Substitutions in a minibinder against an SRPBCC family protein

The starting design is a helical minibinder of 65 residues that lies across the β-strands of its target, an SRPBCC family protein from Alphaproteobacteria.

Target sequence: MIDAVGHVEAAVSADMAWTLLGGFDNLPLWLPKIRKSILEDGGRLRRLALADGVTIIERLLSFDEQKRFYTYAYVSGPDPVEDYVGKVAVETSGPDSCIITWGSFFLPVGLSDLEATERYQGAYTSALRYVKTLLETNARKVPSQDFS

Starting design: MSDEEELEEKLREVFRKLLPRLAKARPEDWEELVEEYAEEGGVSYEDFAEFVEEFFGDYWRRFRR

Predicted starting complex, target first:
Amino acid sequence: MIDAVGHVEAAVSADMAWTLLGGFDNLPLWLPKIRKSILEDGGRLRRLALADGVTIIERLLSFDEQKRFYTYAYVSGPDPVEDYVGKVAVETSGPDSCIITWGSFFLPVGLSDLEATERYQGAYTSALRYVKTLLETNARKVPSQDFS
Amino acid sequence: MSDEEELEEKLREVFRKLLPRLAKARPEDWEELVEEYAEEGGVSYEDFAEFVEEFFGDYWRRFRR
Repeated sequence: MIDAVGHVEAAVSADMAWTLLGGFDNLPLWLPKIRKSILEDGGRLRRLALADGVTIIERLLSFDEQKRFYTYAYVSGPDPVEDYVGKVAVETSGPDSCIITWGSFFLPVGLSDLEATERYQGAYTSALRYVKTLLETNARKVPSQDFS
Repeated sequence: MSDEEELEEKLREVFRKLLPRLAKARPEDWEELVEEYAEEGGVSYEDFAEFVEEFFGDYWRRFRR
């Protein structure tokens, strides 16, 4: 079993980042490959639809609104993983800055540990760079805030 | 490697062994599994439970005493 982690620092508050990231149903808002998310089982499962008709099912394991993280399990889908546990977290680094982390532990299937680590760390980092851009661009667009 | 870095790596190693069992277990069984794996891994329950709590949150630990 290996672990892979990506992170980024964003020039927005932790609360602002958590508004985007902190809903278990929010993946389509910040991960473009996910076209749709439907919550099931009282909000404990998310059914994710990709553009190519692929479905992913994931189960919520823990959610902490105050500490701004959640953990989840991969239930079914095309990823070459077993016993996958993922985590999304936002941590303040100042009144107008935060650190966003996305990572997982899993047993690779059909990949070496190095190949799996590089693939998933790269995927998390790439997604979080997009999130950083999205958050920082939206902060500049808000009419009630100074854009300078 | 510092003593703190050695402990963290050991805790992470034990955690990798625990995760396949946790993923299939009911939440009420997690504390017993954490105790079992801390003992087998040769780490203190206190250190390992703190590591697990940092990852998953503290809701599973309200049965710990």

From the binder's first helix, F15, R16 and L19 gather around target F105, and R16 forms a salt bridge with target D3. L19 also touches target M1 and V85, P20 rests on M1 and D83, and A23 makes a backbone hydrogen bond to R59. From the third helix, F55 covers target T71, V85, K87 and F105, while F56 covers L61, T71 and V85. Backbone hydrogen bonds link binder E54 and F55 to target K87, and F56 to S62. In the fourth helix, Y59 lies against target S62 and hydrogen-bonds to the backbone of L61, while D58 sits near the like-charged target D64.

All structures and binding changes here are computed, not measured. Substitutions are always in the binder, and each variant is compared with the parent sequence, the best design up to that point.

1. Will the target be bound less tightly after R16H+F55V? Yes, less tightly, the prediction says, and the parent sequence stays. The variant has no reliable pose, so its contacts are unknown. Histidine is shorter than arginine and mostly uncharged, a poor partner for target D3, while valine would cover little of the patch under F55. Either loss could be responsible.

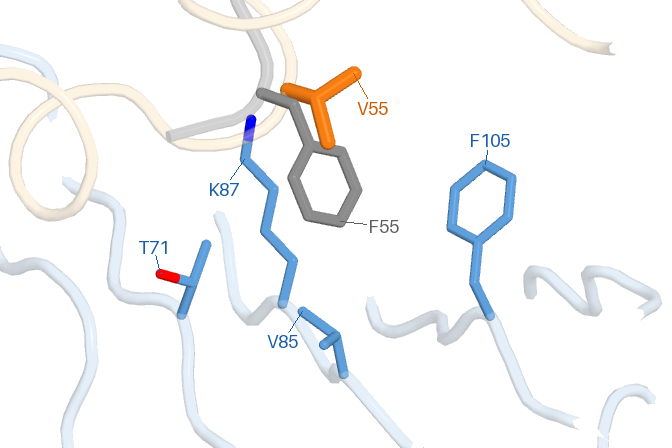
F55V laid onto the parent's pose by target T71, V85, K87 and F105, with the old side chain gray, the new one orange and target residues blue. Only one of the repeated predictions is pictured each time, with dashes for its possible hydrogen bonds; only those that persist from model to model count as bonds in the text.

2. Does F15Y+F55L affect how the binder binds the target? It seems to: predicted binding weakens, and neither substitution is kept. Both original rings pack against target F105. Tyrosine adds a hydroxyl that may lack a partner there, and leucine stays hydrophobic but gives up the flat aromatic face. With no settled pose, these explanations remain guesses.

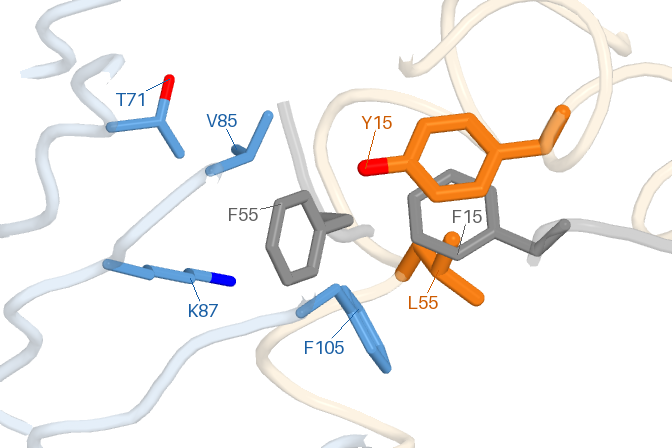
F15Y+F55L with target T71, V85, K87 and F105.

3. How does F55L+F56I change affinity for the target? It probably lowers it, according to the prediction, so the parent sequence stands. The two phenylalanines cover a stretch of target sheet from L61 across T71 and V85 to F105. With smaller aliphatic side chains in their place, no clear binding arrangement emerges, which suggests that hydrophobicity alone is not enough for this pair.

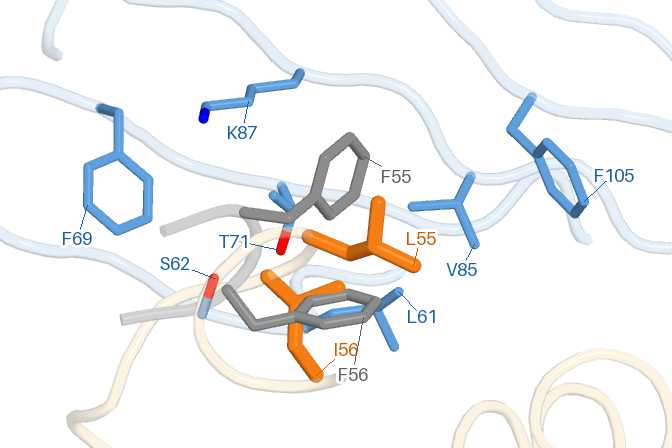
F55L+F56I with target L61, S62, T71, V85, K87 and F105.

4. After F15I+R16E, does the binder attach to the target better than before? No, it is predicted to attach less well, and the variant is dropped. Isoleucine removes a ring from target F105, and glutamate reverses the charge that paired with target D3. The binder's placement becomes uncertain, and this variant cannot tell us which substitution matters.

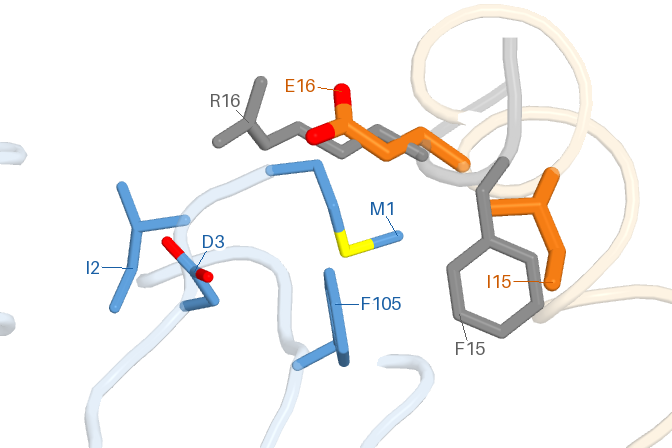
F15I+R16E with target M1, I2, D3 and F105.

5. Should we expect R16E+Y59T to leave binding intact, or change it? Expect a large change for the better, and this variant becomes the parent sequence. Binder E16 gives up the salt bridge to target D3 but packs against M1 and F105, presumably through its methylene groups. T59 makes no lasting contact, where tyrosine reached target L61 and S62. These contacts do not explain the gain. Since R16E also appears in variant 4, the difference may lie in keeping F15, in adding T59, or both.

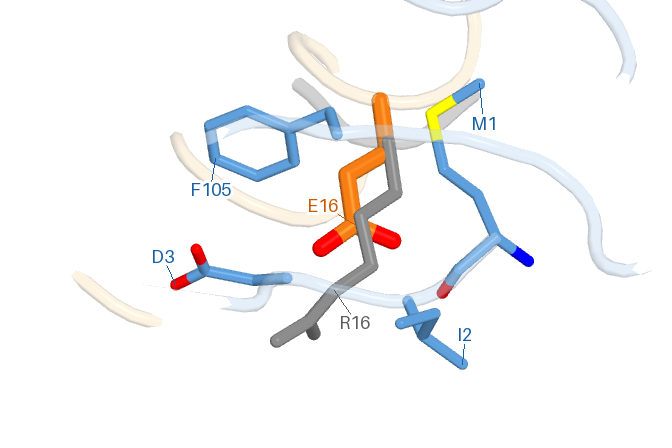
R16E with target M1, I2, D3 and F105.

6. If we make E16L+F56V, do we lose affinity? Yes, predicted affinity falls sharply, and the parent sequence is retained. Leucine might seem suited to target M1 and F105, but the variant finds no dependable pose. Valine is much smaller than F56 and less comfortable in a helix, so lost packing on target L61, T71 and V85 is one plausible cause.

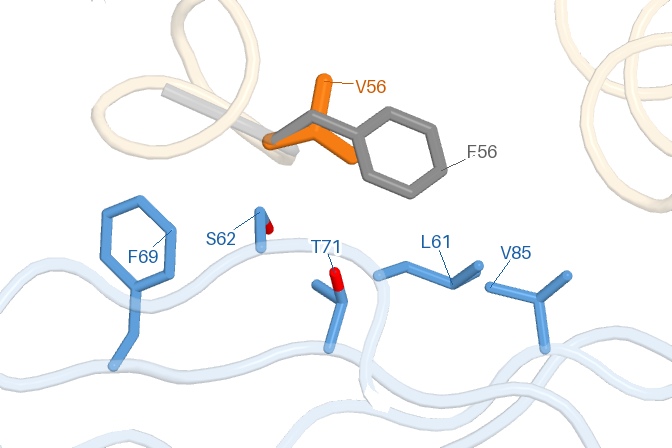
F56V laid onto the parent's pose by target L61, S62, F69, T71 and V85.

7. Will the target be bound less tightly after L19F? Yes, far less tightly in the model, so leucine stays. Binder L19 fits among target M1, V85 and F105, and this single substitution leaves the complex without a well-defined arrangement. The space probably suits the shape of leucine and cannot take a larger, rigid ring.

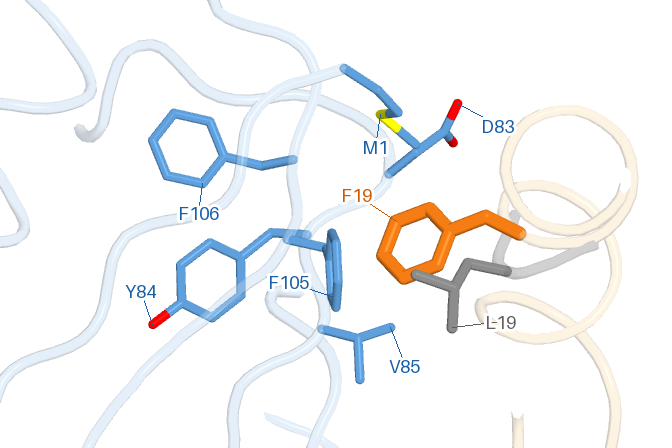
L19F with target M1, D83, Y84, V85, F105 and F106.

8. Does R12K+E54D affect how the binder binds the target? It seems to: predicted binding improves, and both substitutions are carried forward. In the parent sequence, R12 now supplies the salt bridge to target D3 and packs on F105, and lysine does the same. D54 keeps the backbone hydrogen bond to target K87. The only new feature, binder E16 coming near the like-charged D3, looks unfavorable, so the contacts leave the improvement unexplained.

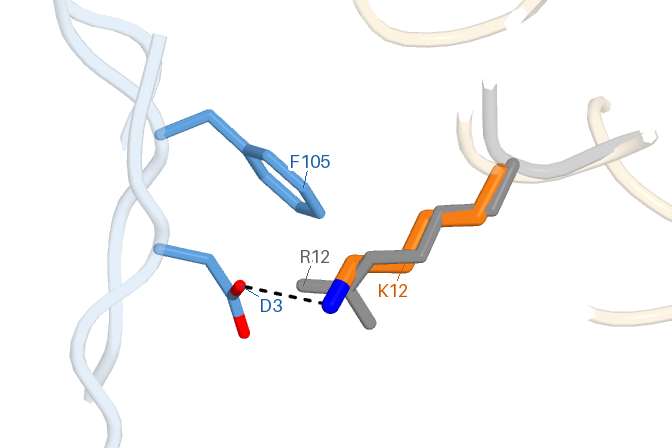
R12K with target D3 and F105.

9. How does A23K+F55Q change affinity for the target? The prediction lowers it greatly, and the variant is set aside. Glutamine puts a polar amide where F55 packed on target T71, V85, K87 and F105. Lysine brings a positive charge to a position that hydrogen-bonds to target R59, which is also positive. Both could hurt, but there is no trustworthy pose to check.

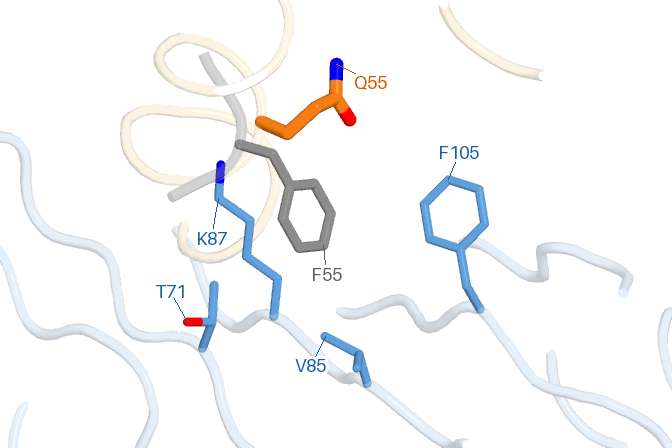
F55Q laid onto the parent's pose by target T71, V85, K87 and F105.

10. After P20K+F56P, does the binder attach better than before? No, it is expected to attach far less well, and the parent sequence is unchanged. Proline at 56 removes the ring from target L61 and T71 and, lacking an amide hydrogen, may distort the helix. Lysine at 20 could in principle pair with target D83, but it replaces the compact proline resting there. No convincing pose is found.

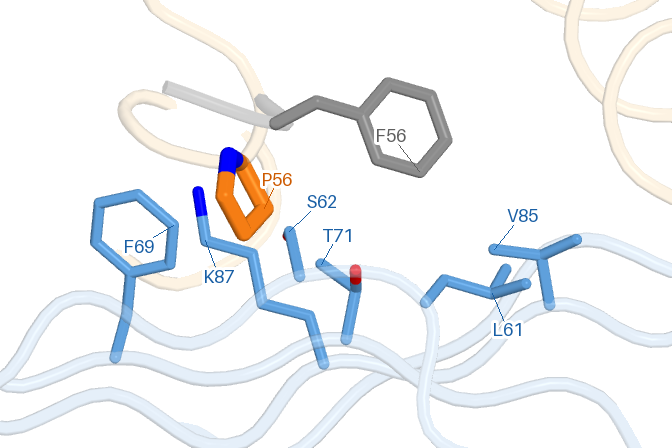
F56P laid onto the parent's pose by target L61, S62, F69, T71, V85 and K87.

11. Should we expect W60Y to leave binding intact, or change it? Expect a change for the better, and Y60 joins the parent sequence. Neither ring makes steady contact with the target, but the neighbors shift. Binder F56 and T59 now pack on target S62, D58 gains a backbone hydrogen bond to target D64, and F56 leaves V85. The smaller ring may let this end of the binder settle closer to the strand carrying S62 and D64.

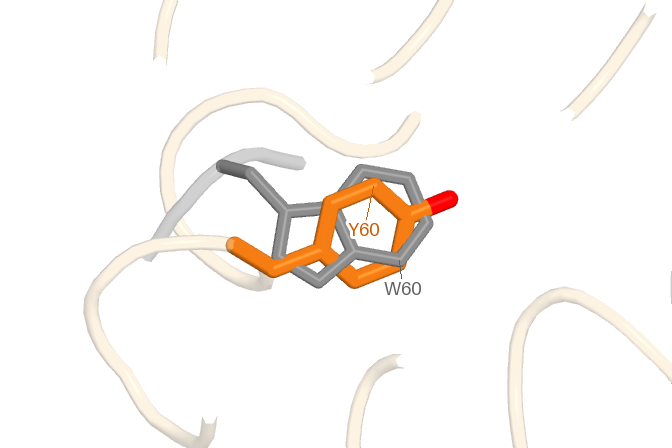
W60Y, with no target residue close enough to be drawn.

12. If we make F56L+T59L, do we lose affinity? Yes, computed affinity drops steeply, and both substitutions are discarded. Binder L56 still touches target S62 and T71 but no longer reaches L61. L59 loses both the packing on S62 and the hydrogen bond that threonine makes to the backbone of target F63. The bond from binder D58 to target D64 goes too, so the pair seems to loosen this whole edge.

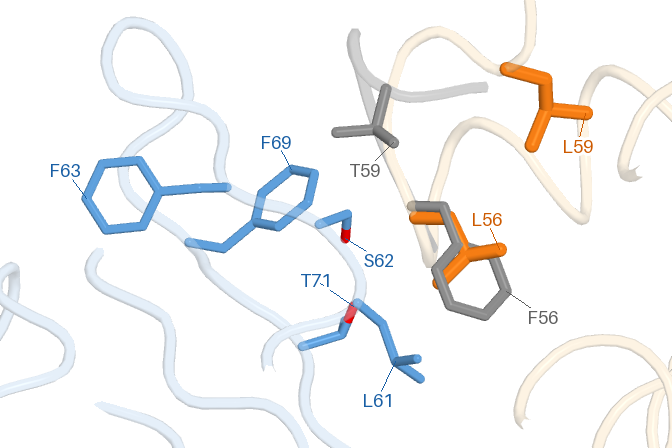
F56L+T59L with target L61, S62, F63, F69 and T71.

13. Will the target be bound less tightly after P20M? Yes, much less tightly by prediction, so proline remains. Methionine keeps the contact with target M1 but trades D83 for L107, and binder F56 regains target V85. New hydrophobic contacts are therefore no guarantee of a gain. Proline's compact ring, or the bend it can give a helix, may be what seats this segment against D83.

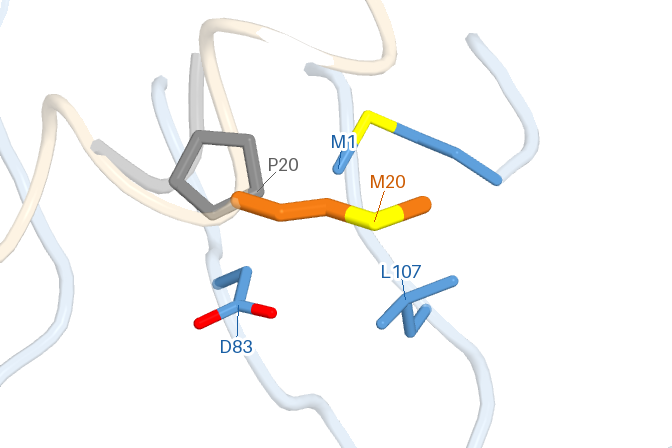
P20M with target M1, D83 and L107.

14. Does K12H+L22A affect how the binder binds the target? It doesn't appear to in the model, and the parent sequence is kept. Histidine still packs on target F105 but loses the salt bridge to D3. Position 22 has no regular target contact either way, and binder W30 gains one with target S62. The salt bridge may be dispensable, or the other changes may offset its loss.

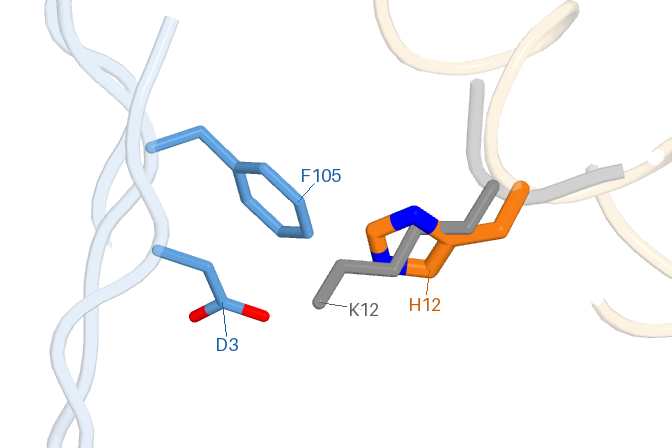
K12H with target D3 and F105.

15. How does K10R+F63Y change affinity for the target? It probably leaves predicted affinity about the same, so neither substitution is adopted. These two binder positions make no sustained contact with the target before or after. One keeps its positive charge and the other its aromatic ring, so the interface presumably notices little.

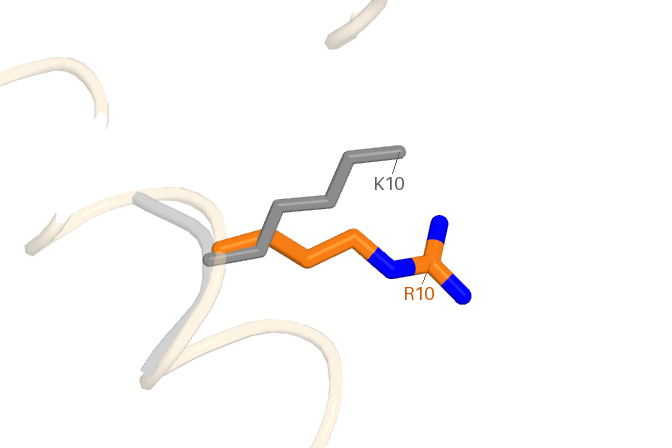
K10R, with no target residue close enough to be drawn.

16. After D54W, does the binder attach better than before? No, the model has it attaching less well, and D54 stays. The backbone hydrogen bond to target K87 survives and binder A23 gains packing on target L61, but the large indole finds nothing on the target to pack against. Losing a negative charge near K87 might contribute, though no salt bridge was seen there.

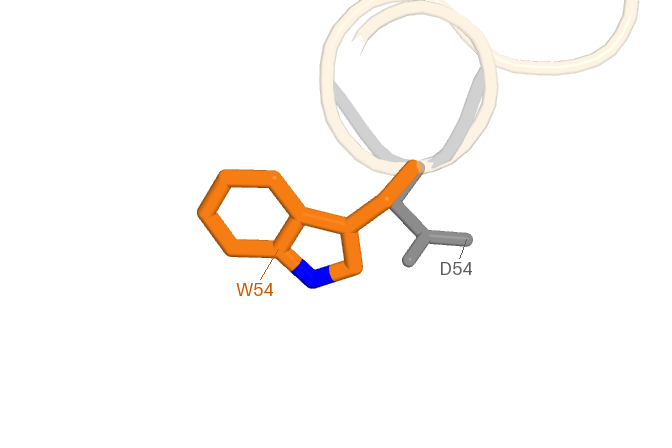
D54W, with no target residue close enough to be drawn.

17. Should we expect E16L+T59N to leave binding intact, or change it? Expect a large change for the worse, which leaves the parent sequence in place. Leucine would remove the like-charge pairing with target D3, and asparagine can still form hydrogen bonds, yet no stable pose is predicted. Asparagine may not reproduce the fit of threonine against target S62 and F63. E16L is also suspect, being shared with variant 6, but neither variant isolates it.

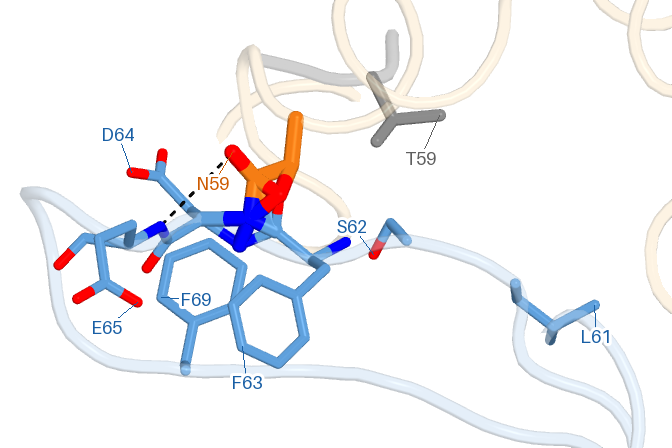
T59N with target L61, S62, F63, D64, E65 and F69.

18. If we make L19I, do we lose affinity? Yes, predicted affinity falls a long way, and L19 is retained. Isoleucine keeps target V85 and F105 and also touches M1, which leucine no longer does in the parent sequence, while binder F56 regains V85. These contacts do not account for the loss. Together with L19F, the result suggests a need for leucine's exact shape, as isoleucine has the same size but branches nearer the backbone.

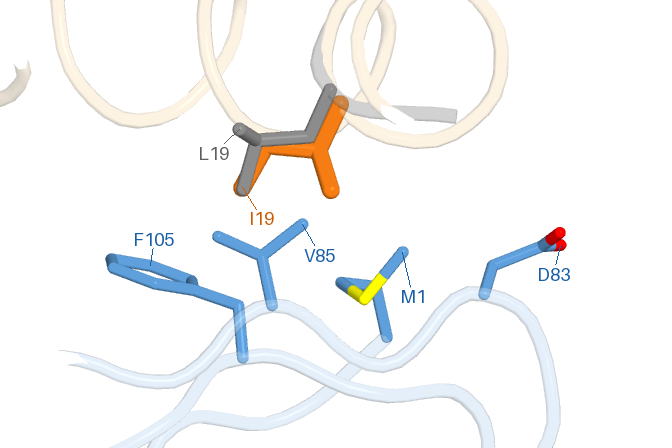
L19I with target M1, D83, V85 and F105.

19. Will the target be bound less tightly after E9A? No, about equally tightly in the prediction, and the parent sequence stays. Neither glutamate nor alanine holds a contact with the target here. Alanine suits a helix well, so removing this charge probably disturbs little.

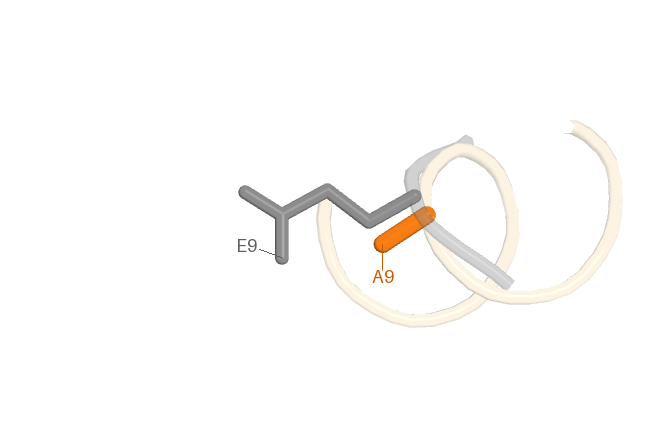
E9A, with no target residue close enough to be drawn.

The best design overall is variant 11, which carries R12K+R16E+E54D+Y59T+W60Y. It has a well-defined modelled interface and is predicted to bind far better than the starting design.

Final design: MSDEEELEEKLKEVFEKLLPRLAKARPEDWEELVEEYAEEGGVSYEDFAEFVEDFFGDTYRRFRR

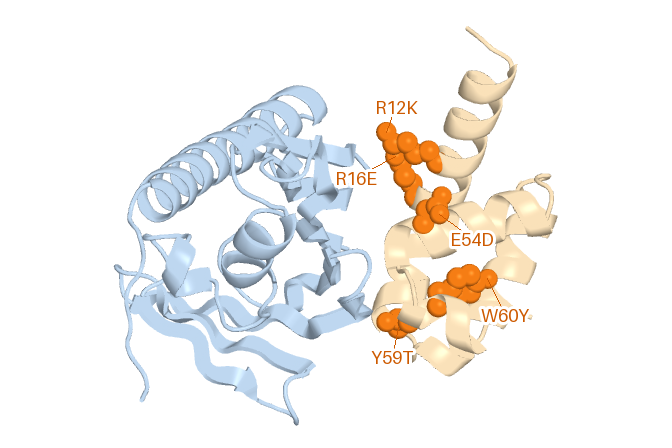
The final complex, with the target pale blue, the binder pale orange and the side chains that differ from the start as orange spheres.

For this target, the predictions favor a closely fitted hydrophobic center on the sheet. Binder F15, L19 and F55 surround target F105, with L19 and F55 also covering V85, and F56 reaches across target L61, S62 and T71. Leucine at 19 and proline at 20 have the clearest support, since single substitutions at each cost heavily. The three phenylalanines also look worth keeping, as every variant replacing one fares worse, although always alongside a second substitution.

Around that center, the predictions favor polar side chains: E16 against target M1 and F105, D54 beside K87, and a small T59 at S62 and F63, with tyrosine preferred to tryptophan next door at 60. Binder K12 and K24 form salt bridges with target D3 and D83, though the first may be optional, and A23 and D58 add backbone hydrogen bonds to target R59 and D64. Binder positions 9, 10, 22 and 63 appear tolerant of the changes tried. The predictions argue against shrinking the aromatic side chains at 15, 55 and 56, reshaping positions 19 and 20, or putting a bulky ring at 54.